User: The target is the bacterial thiamine biosynthesis protein ThiS: MTLTASPSSIQLNGQPYVTSAPDVLALVAELLGKPLRSDGSCASGARLGVAVAVNGVVVPRVQWQGTPVAAGQRIEVVTAKQGG

The starting antibody Fv, numbered sequentially along each chain, is: VH: EVQLLESGGGLVQPGGSLRLSCAASGFTLSNYAMSWVRQAPGKGLEWVSSILPGGVNTYYADSVKGRFTISRDNSKNTLYLQMNSLRAEDTAVYYCARTNMYVLLTLDHMAVWGQGTTVTVSS VL: QAVLTQPASLSASPGASASLTCTLRSGIDDDDYFIYWYQQKPGSPPQYLLRYYSDDYKQQGSGVPSRFSGSKDASANAGILLISGLQSEDEADYYCMIRLLFSLVFGGGTKLTVL

Predicted starting complex, target first:
């Protein structure tokens, strides 16, 4: 029996948030409404001005794919004004 | 055969309250983000509010924040918009629409709209 | 300044092409967003036409004719809806939209007249 990802209840920027994203890459793509490459860059190649921390630990952009999103995590997603 | 049907519009005085309903059929409403979009007579489209899957995260346009509340009843597969402290500028046709959170591949964004329900706020 | 600016009206002849623009406010870069397009005829709800992020990330709405296409003009910071081979039924209001996090923002709309 293959298990599918169940929704995870997390704290996103200090607020409850429910997501089925399996990892940080999918979560960031969901939040921004933008396609992302596996290294976390914008699909257009433009630089993305976003930083992510999970439970207080910064997750570098190249590690977003494969860093799990799980119930009970505290996730901070910060957007730089000059992102791009 | 995916459909949305709004109801609950009508004439109301400024300061009054009204609750709009949006009945969904052909899909499970709680699996999608849902939005209210309004259109004043002779004017363009204005996003009003959205509710995400799971039902906890809600978002509002600044023009309605603090006065309107989006909610849903999953057992009735129905979306709601509670509108309080109504003003003349809230006069519009109100549409509900199914919103897509995911940007990959073939999923349409706001491809499912209701026919709208008219709210008139007048003294 | 409005987030999205569209000309109020545009006229074009049957069989010609119409190019409808959607200009993003300074500080919001067109390269960073999907631009969504909707058609609305009098008395009807809007209908989804297409979205465009880049040639590699675009999507045509179900049943929307291929003569409708999206693009962007980086020099103008604008999305573009191109309608080629204009037909009388293309006379309608056209709206662009972007998603800013979980907020949706529509342009003011362009009334396209085919004459």
């Amino acid at each position: 029996m293959t298990l599918t990802a169940s929704p995870s209840s997390i704290q996103l920027n200090g607020q409850p948030y429910v997501t089925s994203a399996p990892d940080v890459l999918a979560l960031v793509a969901e939040l921004l409404g933008k396609p992302l490459r596996s290294d976390g860059s914008c699909a257009s190649g433009a630089r993305l001005g976003v930083a992510v921390a999970v439970n207080g630990v910064v997750v570098p952009r190249v590690q977003w794919q494969g860093t799990p999103v799980a119930a009970g995590q505290r996730i901070e997603v910060v957007t730089a004004k000059q992102g791009g | 055969e995916v459909q949305l049907l709004e109801s609950g519009g009508g004439l109301v005085q400024p300061g009054g309250s009204l609750r709009l309903s949006c009945a969904a059929s052909g899909f499970t409403l709680s699996n999608y983000a849902m939005s209210w979009v309004r259109q004043a007579p002779g004017k363009g489209l204005e996003w009003v509010s959205s509710i995400l899957p799971g039902g906890v995260n809600t978002y509002y346009a600044d023009s309605v924040k603090g006065r309107f509340t989006i909610s849903r009843d999953n057992s009735k597969n129905t979306l709601y918009l509670q509108m309080n402290s109504l003003r003349a500028e809230d006069t519009a046709v109100y549409y509900c629409a199914r919103t897509n959170m995911y940007v990959l591949l073939t999923l349409d964004h706001m491809a499912v709209w209701g026919q709208g329900t008219t709210v008139t706020v007048s003294s | 300044q409005a987030v999205l600016t569209q000309p109020a009206s545009l006229s074009a002849s049957p069989g010609a092409s119409a190019s409808l623009t959607c200009t993003l406010r300074s500080g919001i870069d067109d390269d960073d967003y999907f631009i969504y397009w909707y058609q609305q005829k009098p008395g009807s709800p809007p209908q989804y036409l297409l979205r465009y992020y880049s040639d590699d990330y675009k999507q045509q709405g179900s049943g929307v004719p291929s003569r409708f296409s999206g693009s962007k003009d980086a020099s103008a910071n604008a999305g573009i809806l191109l309608i080629s081979g204009l037909q009388s039924e293309d006379e309608a209001d056209y709206y662009c939209m972007i998603r800013l996090l979980f907020s949706l923002v529509f342009g003011g709309g362009t009334k396209l007249t085919v004459l």

Model: All structures and binding outcomes here are computer predictions, not measurements.

User: VH Tyr102 rests against target Glu30. Would a mutant with aspartate in its place beat the parent?

Model: Probably not; it is predicted to fall short, with no reliable pose. Aspartate likely gives up ring contact and repels the glutamate.

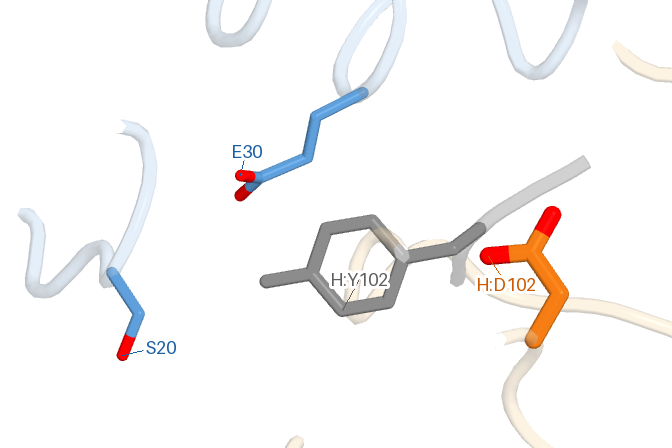
Aspartate in place of VH Tyr102 near target Ser20 and Glu30, with the old side chain gray, the new orange and the target blue. Throughout, dashed lines are the polar contacts of just the one model drawn; some don't hold up in repeat predictions, and the text doesn't count them.

User: VL Asp32 hydrogen-bonds through its backbone to target Lys34, and VL Tyr57 touches target Pro35 and Ala43. How would lysine in place of Asp32 plus asparagine in place of Tyr57 fare?

Model: Likely far worse than the parent. Charge repulsion and lost ring packing could both contribute.

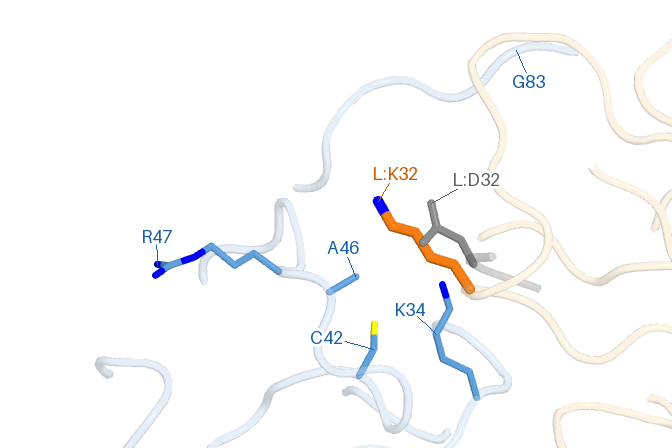
Lysine in place of VL Asp32, near target Lys34 and Arg47.

User: Is valine in place of VL Tyr57, on its own, likely to harm binding?

Model: Yes, it is predicted to. Valine may be too short to cover target Pro35 and Ala43 as the ring does.

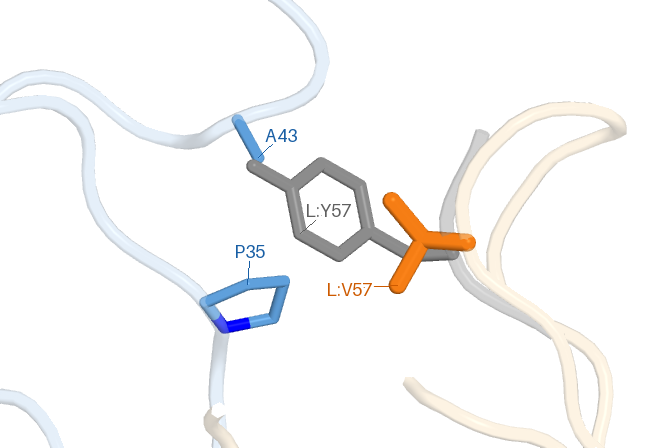
Valine in place of VL Tyr57, overlaid on the parent's pose beside target Pro35 and Ala43.

User: VH Met101 grazes target Glu30, while VL Phe102 lies against target Tyr17 and Leu31. Which way does binding move with lysine in place of Met101 and leucine in place of Phe102?

Model: Downward, in the prediction. Leucine may fill that hydrophobic patch less well, but its effect cannot be separated from the lysine's.

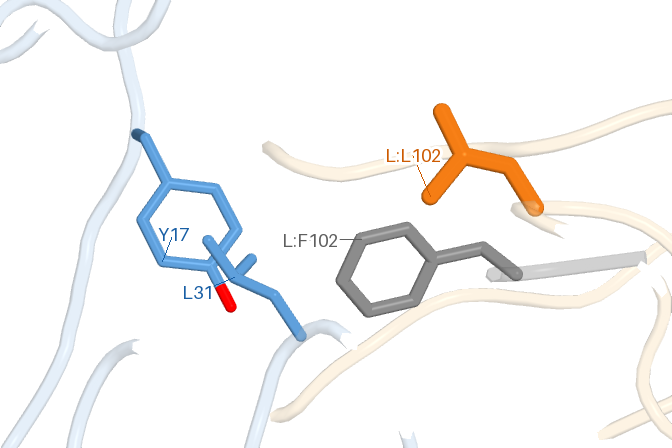
Leucine in place of VL Phe102, overlaid on the parent's pose beside target Tyr17 and Leu31.

User: VH Val103 contacts target Gly33 and Lys34. What would you anticipate from serine in its place?

Model: Essentially no predicted change, so the parent stays. The pose shifts, serine just brushes target Glu30, and VL Tyr53 loses contact with target Ser44. The valine's packing seems dispensable.

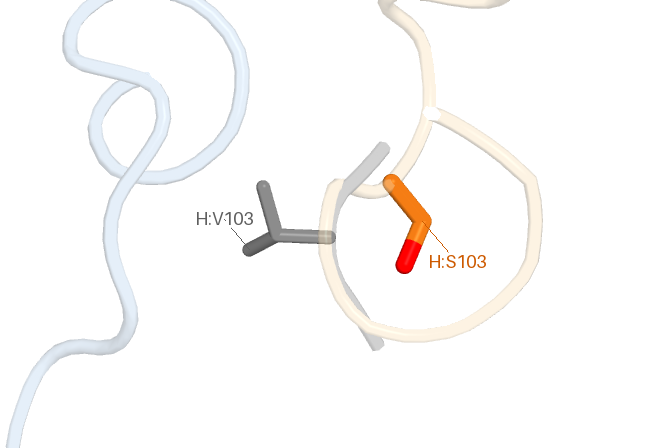
Serine in place of VH Val103, with the parent overlaid on the mutant's pose.

User: VH Tyr59 has no consistent target contact. Would tryptophan there, with valine in place of VL Tyr57 beside target Pro35 and Ala43, beat the parent?

Model: Probably not; modelled binding is weaker. The valine already hurts alone, and tryptophan apparently fails to rescue it.

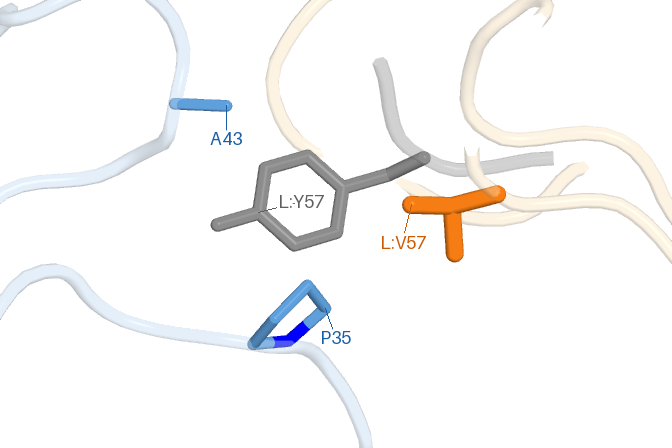
Valine in place of VL Tyr57, near target Pro35 and Ala43.

User: How would the binder fare with aspartate in place of VH Tyr102, which meets target Glu30, and tyrosine in place of VL Phe102, which meets target Tyr17 and Leu31?

Model: Likely far worse than the parent. The predicted loss exceeds that of aspartate alone, hinting that an added hydroxyl suits the hydrophobic patch poorly.

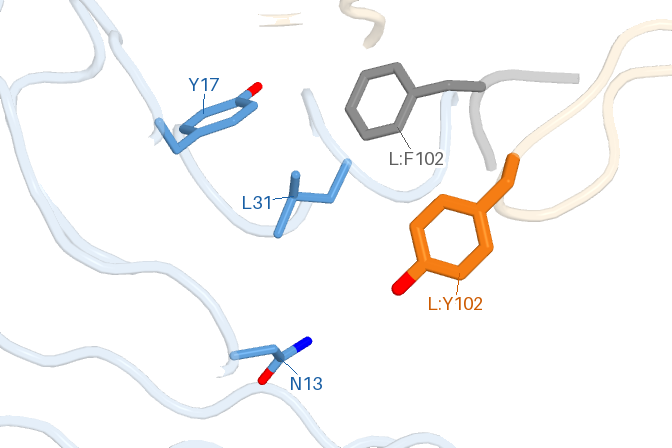
Tyrosine in place of VL Phe102, overlaid on the parent's pose beside target Tyr17 and Leu31.

User: VH Val56 touches target Pro16, and VL Tyr53 covers target Pro35, Ala43 and Ser44. Is leucine in place of Val56 with histidine in place of Tyr53 likely to hurt?

Model: Yes, a large loss is predicted. The smaller, more polar histidine may cover those loop residues poorly, though leucine could share the blame.

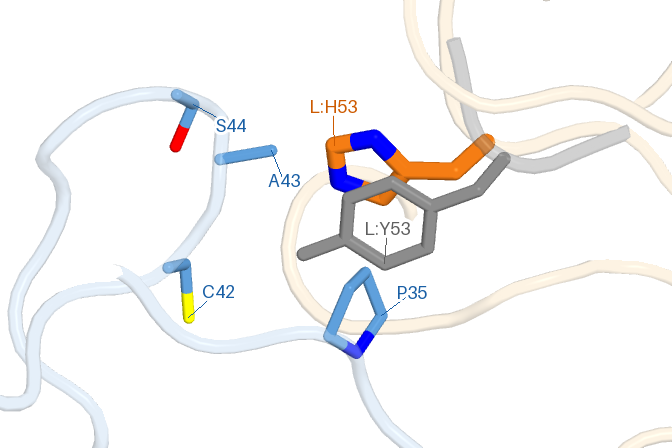
Histidine in place of VL Tyr53, near target Pro35, Ala43 and Ser44.

User: VH Asn57 hydrogen-bonds to the target's Pro16 backbone and touches its Tyr17. Where does binding go with tryptophan there and phenylalanine in place of VL Asp32, the partner of target Lys34?

Model: Sharply downward, by prediction. Two small polar residues become bulky aromatics, but without a dependable pose neither can be singled out.

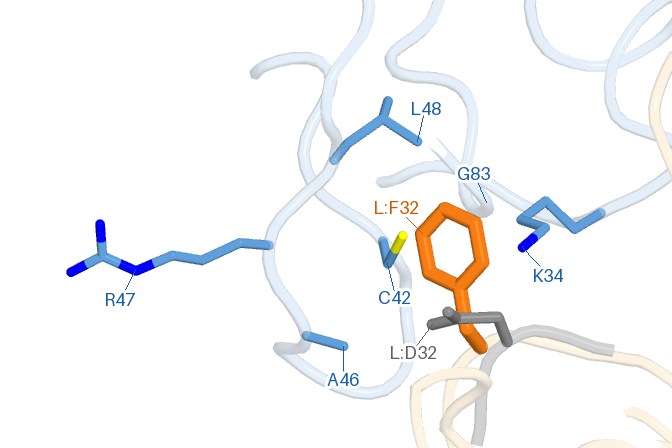
Phenylalanine in place of VL Asp32, near target Lys34 and Arg47.

User: What would you expect from isoleucine in place of VL Tyr53, the ring over target Pro35, Ala43 and Ser44?

Model: A steep decline in predicted binding. Hydrophobicity alone seems insufficient: flat aromatic rings stack well on proline, which a branched side chain cannot mimic.

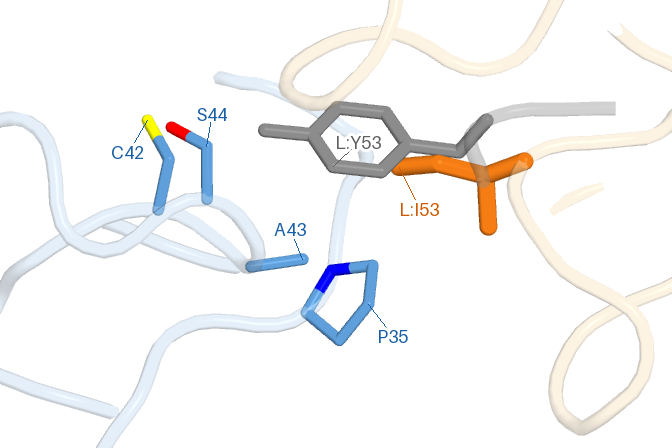
Isoleucine in place of VL Tyr53, near target Pro35, Ala43 and Ser44.

User: VL Phe34 also leans on target Pro35. Would valine there, with arginine in place of VL Asp32 beside target Lys34, outdo the parent?

Model: Probably not; it is predicted to fall far short. Arginine may be repelled by target Lys34 and Arg47, while valine removes a ring from the proline. Either could be responsible.

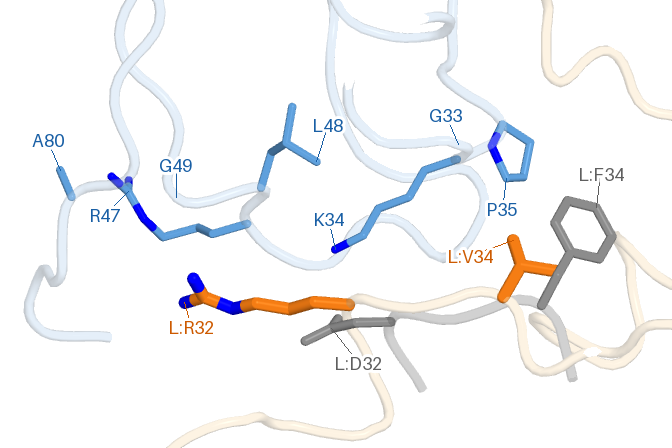
Arginine in place of VL Asp32 and valine in place of VL Phe34, near target Lys34, Pro35 and Arg47.

User: How would glutamine in place of VL Asp32 fare alone?

Model: Likely worse than the parent. The original hydrogen bond to target Lys34 uses the binder's backbone, so it doesn't explain this directly. Aspartate's negative charge may suit the basic surroundings.

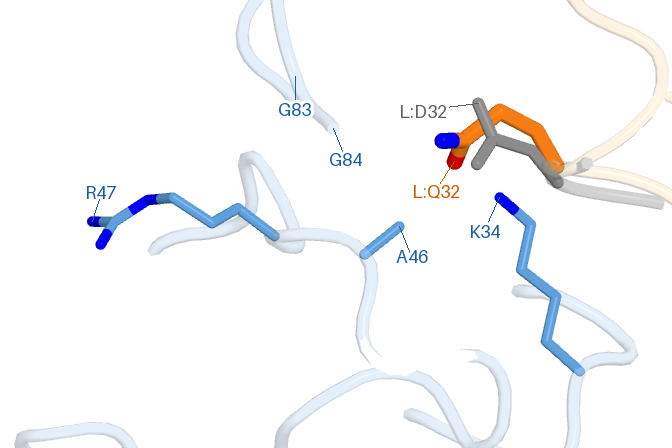
Glutamine in place of VL Asp32, overlaid on the parent's pose beside target Lys34 and Arg47.

User: VH Val56 sits against target Pro16, and VL Leu101 skims target Leu31. Is aspartate in place of Val56 with glycine in place of Leu101 likely to be harmful?

Model: No, it is predicted to help, and this mutant becomes the parent. In a shifted pose, aspartate lightly touches target Gln15, and glycine grazes target Leu31 and Leu32. VH Tyr102 gains a hydrogen bond to the target's Val18 backbone and contact with its Thr19, while VH Asn57 trades target Tyr17 for Gln15. VL Tyr53 loses target Ser44, and VL Tyr57 loses target Ala43. The benefit may come from this repositioning, though neither replacement can be credited alone.

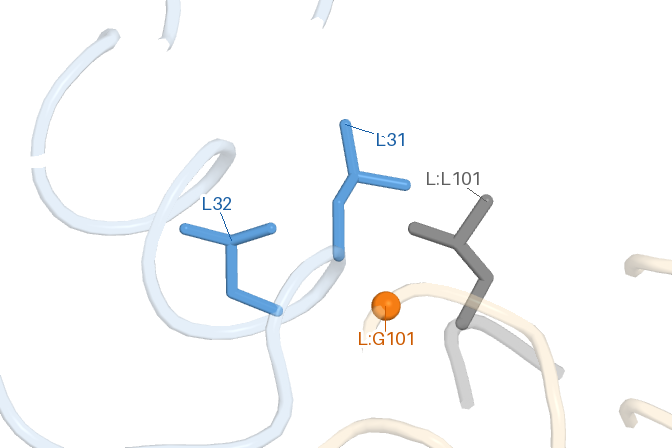
Glycine in place of VL Leu101, near target Leu31 and Leu32.

User: VH Tyr102 now engages target Val18, Thr19 and Glu30. Which way does histidine in its place move binding?

Model: Far downward, the prediction says. Histidine probably lacks the reach and surface of tyrosine, consistent with the loss from the still smaller aspartate.

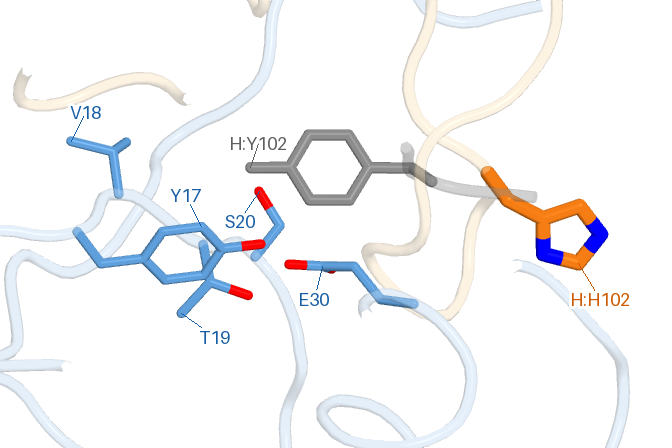
Histidine in place of VH Tyr102, overlaid on the parent's pose beside target Val18, Thr19 and Glu30.

User: VH Asn57 now touches target Gln15 and still bonds to the Pro16 backbone. What do you anticipate from phenylalanine in its place?

Model: A large predicted improvement, making this the new parent. The ring nestles against target Leu12, Gln15 and Tyr17, plausibly burying enough nonpolar surface to outweigh the lost hydrogen bond. VH Asn31 gains contact with target Pro7, and VL Tyr53 bonds to the target's Ser44 backbone, while VH Tyr102 releases target Val18 and Thr19. The earlier tryptophan here may be too large, or undermined by its companion replacement.

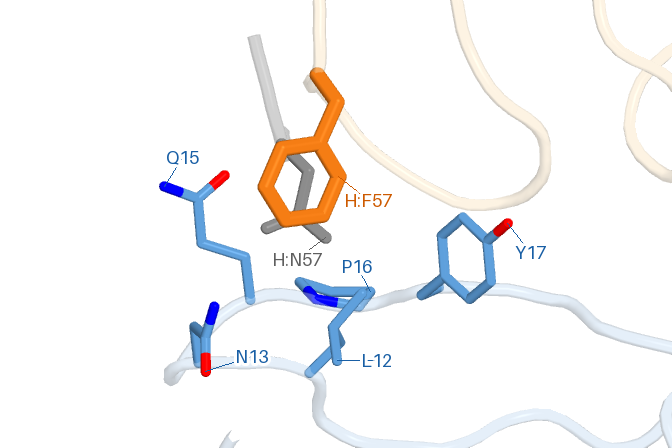
Phenylalanine in place of VH Asn57, near target Leu12, Gln15 and Tyr17.

User: In this parent, VL Phe102 rests on target Leu31. Would methionine in its place bind better?

Model: Probably not; predicted binding is far weaker. A flexible chain seems a poor substitute for the rigid ring, in keeping with the mutants carrying leucine or tyrosine here.

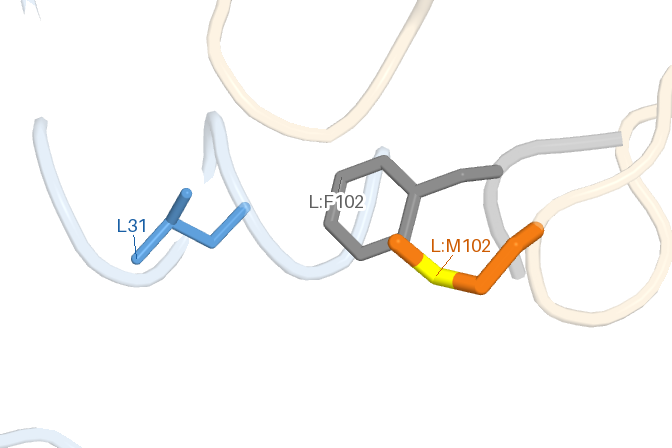
Methionine in place of VL Phe102, overlaid on the parent's pose beside target Leu31.

User: Which design comes out best overall?

Model: The one with aspartate in place of VH Val56, phenylalanine in place of VH Asn57 and glycine in place of VL Leu101. It is predicted to bind far better than the start, with moderate confidence in its modelled interface.

Its sequence is: VH: EVQLLESGGGLVQPGGSLRLSCAASGFTLSNYAMSWVRQAPGKGLEWVSSILPGGDFTYYADSVKGRFTISRDNSKNTLYLQMNSLRAEDTAVYYCARTNMYVLLTLDHMAVWGQGTTVTVSS VL: QAVLTQPASLSASPGASASLTCTLRSGIDDDDYFIYWYQQKPGSPPQYLLRYYSDDYKQQGSGVPSRFSGSKDASANAGILLISGLQSEDEADYYCMIRLGFSLVFGGGTKLTVL

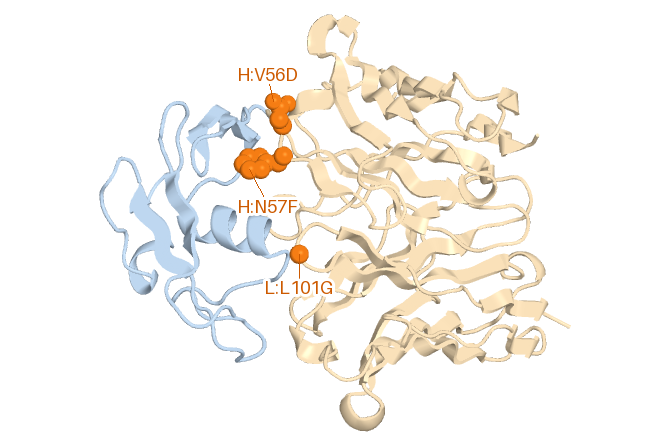
The whole final complex, with the target pale blue, the binder pale orange and side chains that differ from the start as orange spheres.

User: What does this target want from a binder?

Model: The predictions favor aromatic rings at several sites: phenylalanine at VH 57 against target Leu12, Gln15 and Tyr17, phenylalanine at VL 102 on target Leu31, and tyrosine at VH 102 on target Glu30. VL Tyr53, Tyr57 and Phe34 gather around target Pro35, although Phe34 is never changed alone.

They also favor aspartate at VL 32, near target Lys34, and the pairing of VH Asp56 with VL Gly101. VL Arg99 hydrogen-bonds to the backbone of target Glu30 and Leu31 but is untested, while VH 103 tolerates serine in the starting design.

The predictions argue against exchanging the interface rings for smaller, branched or flexible side chains, and against removing the negative charge at VL 32.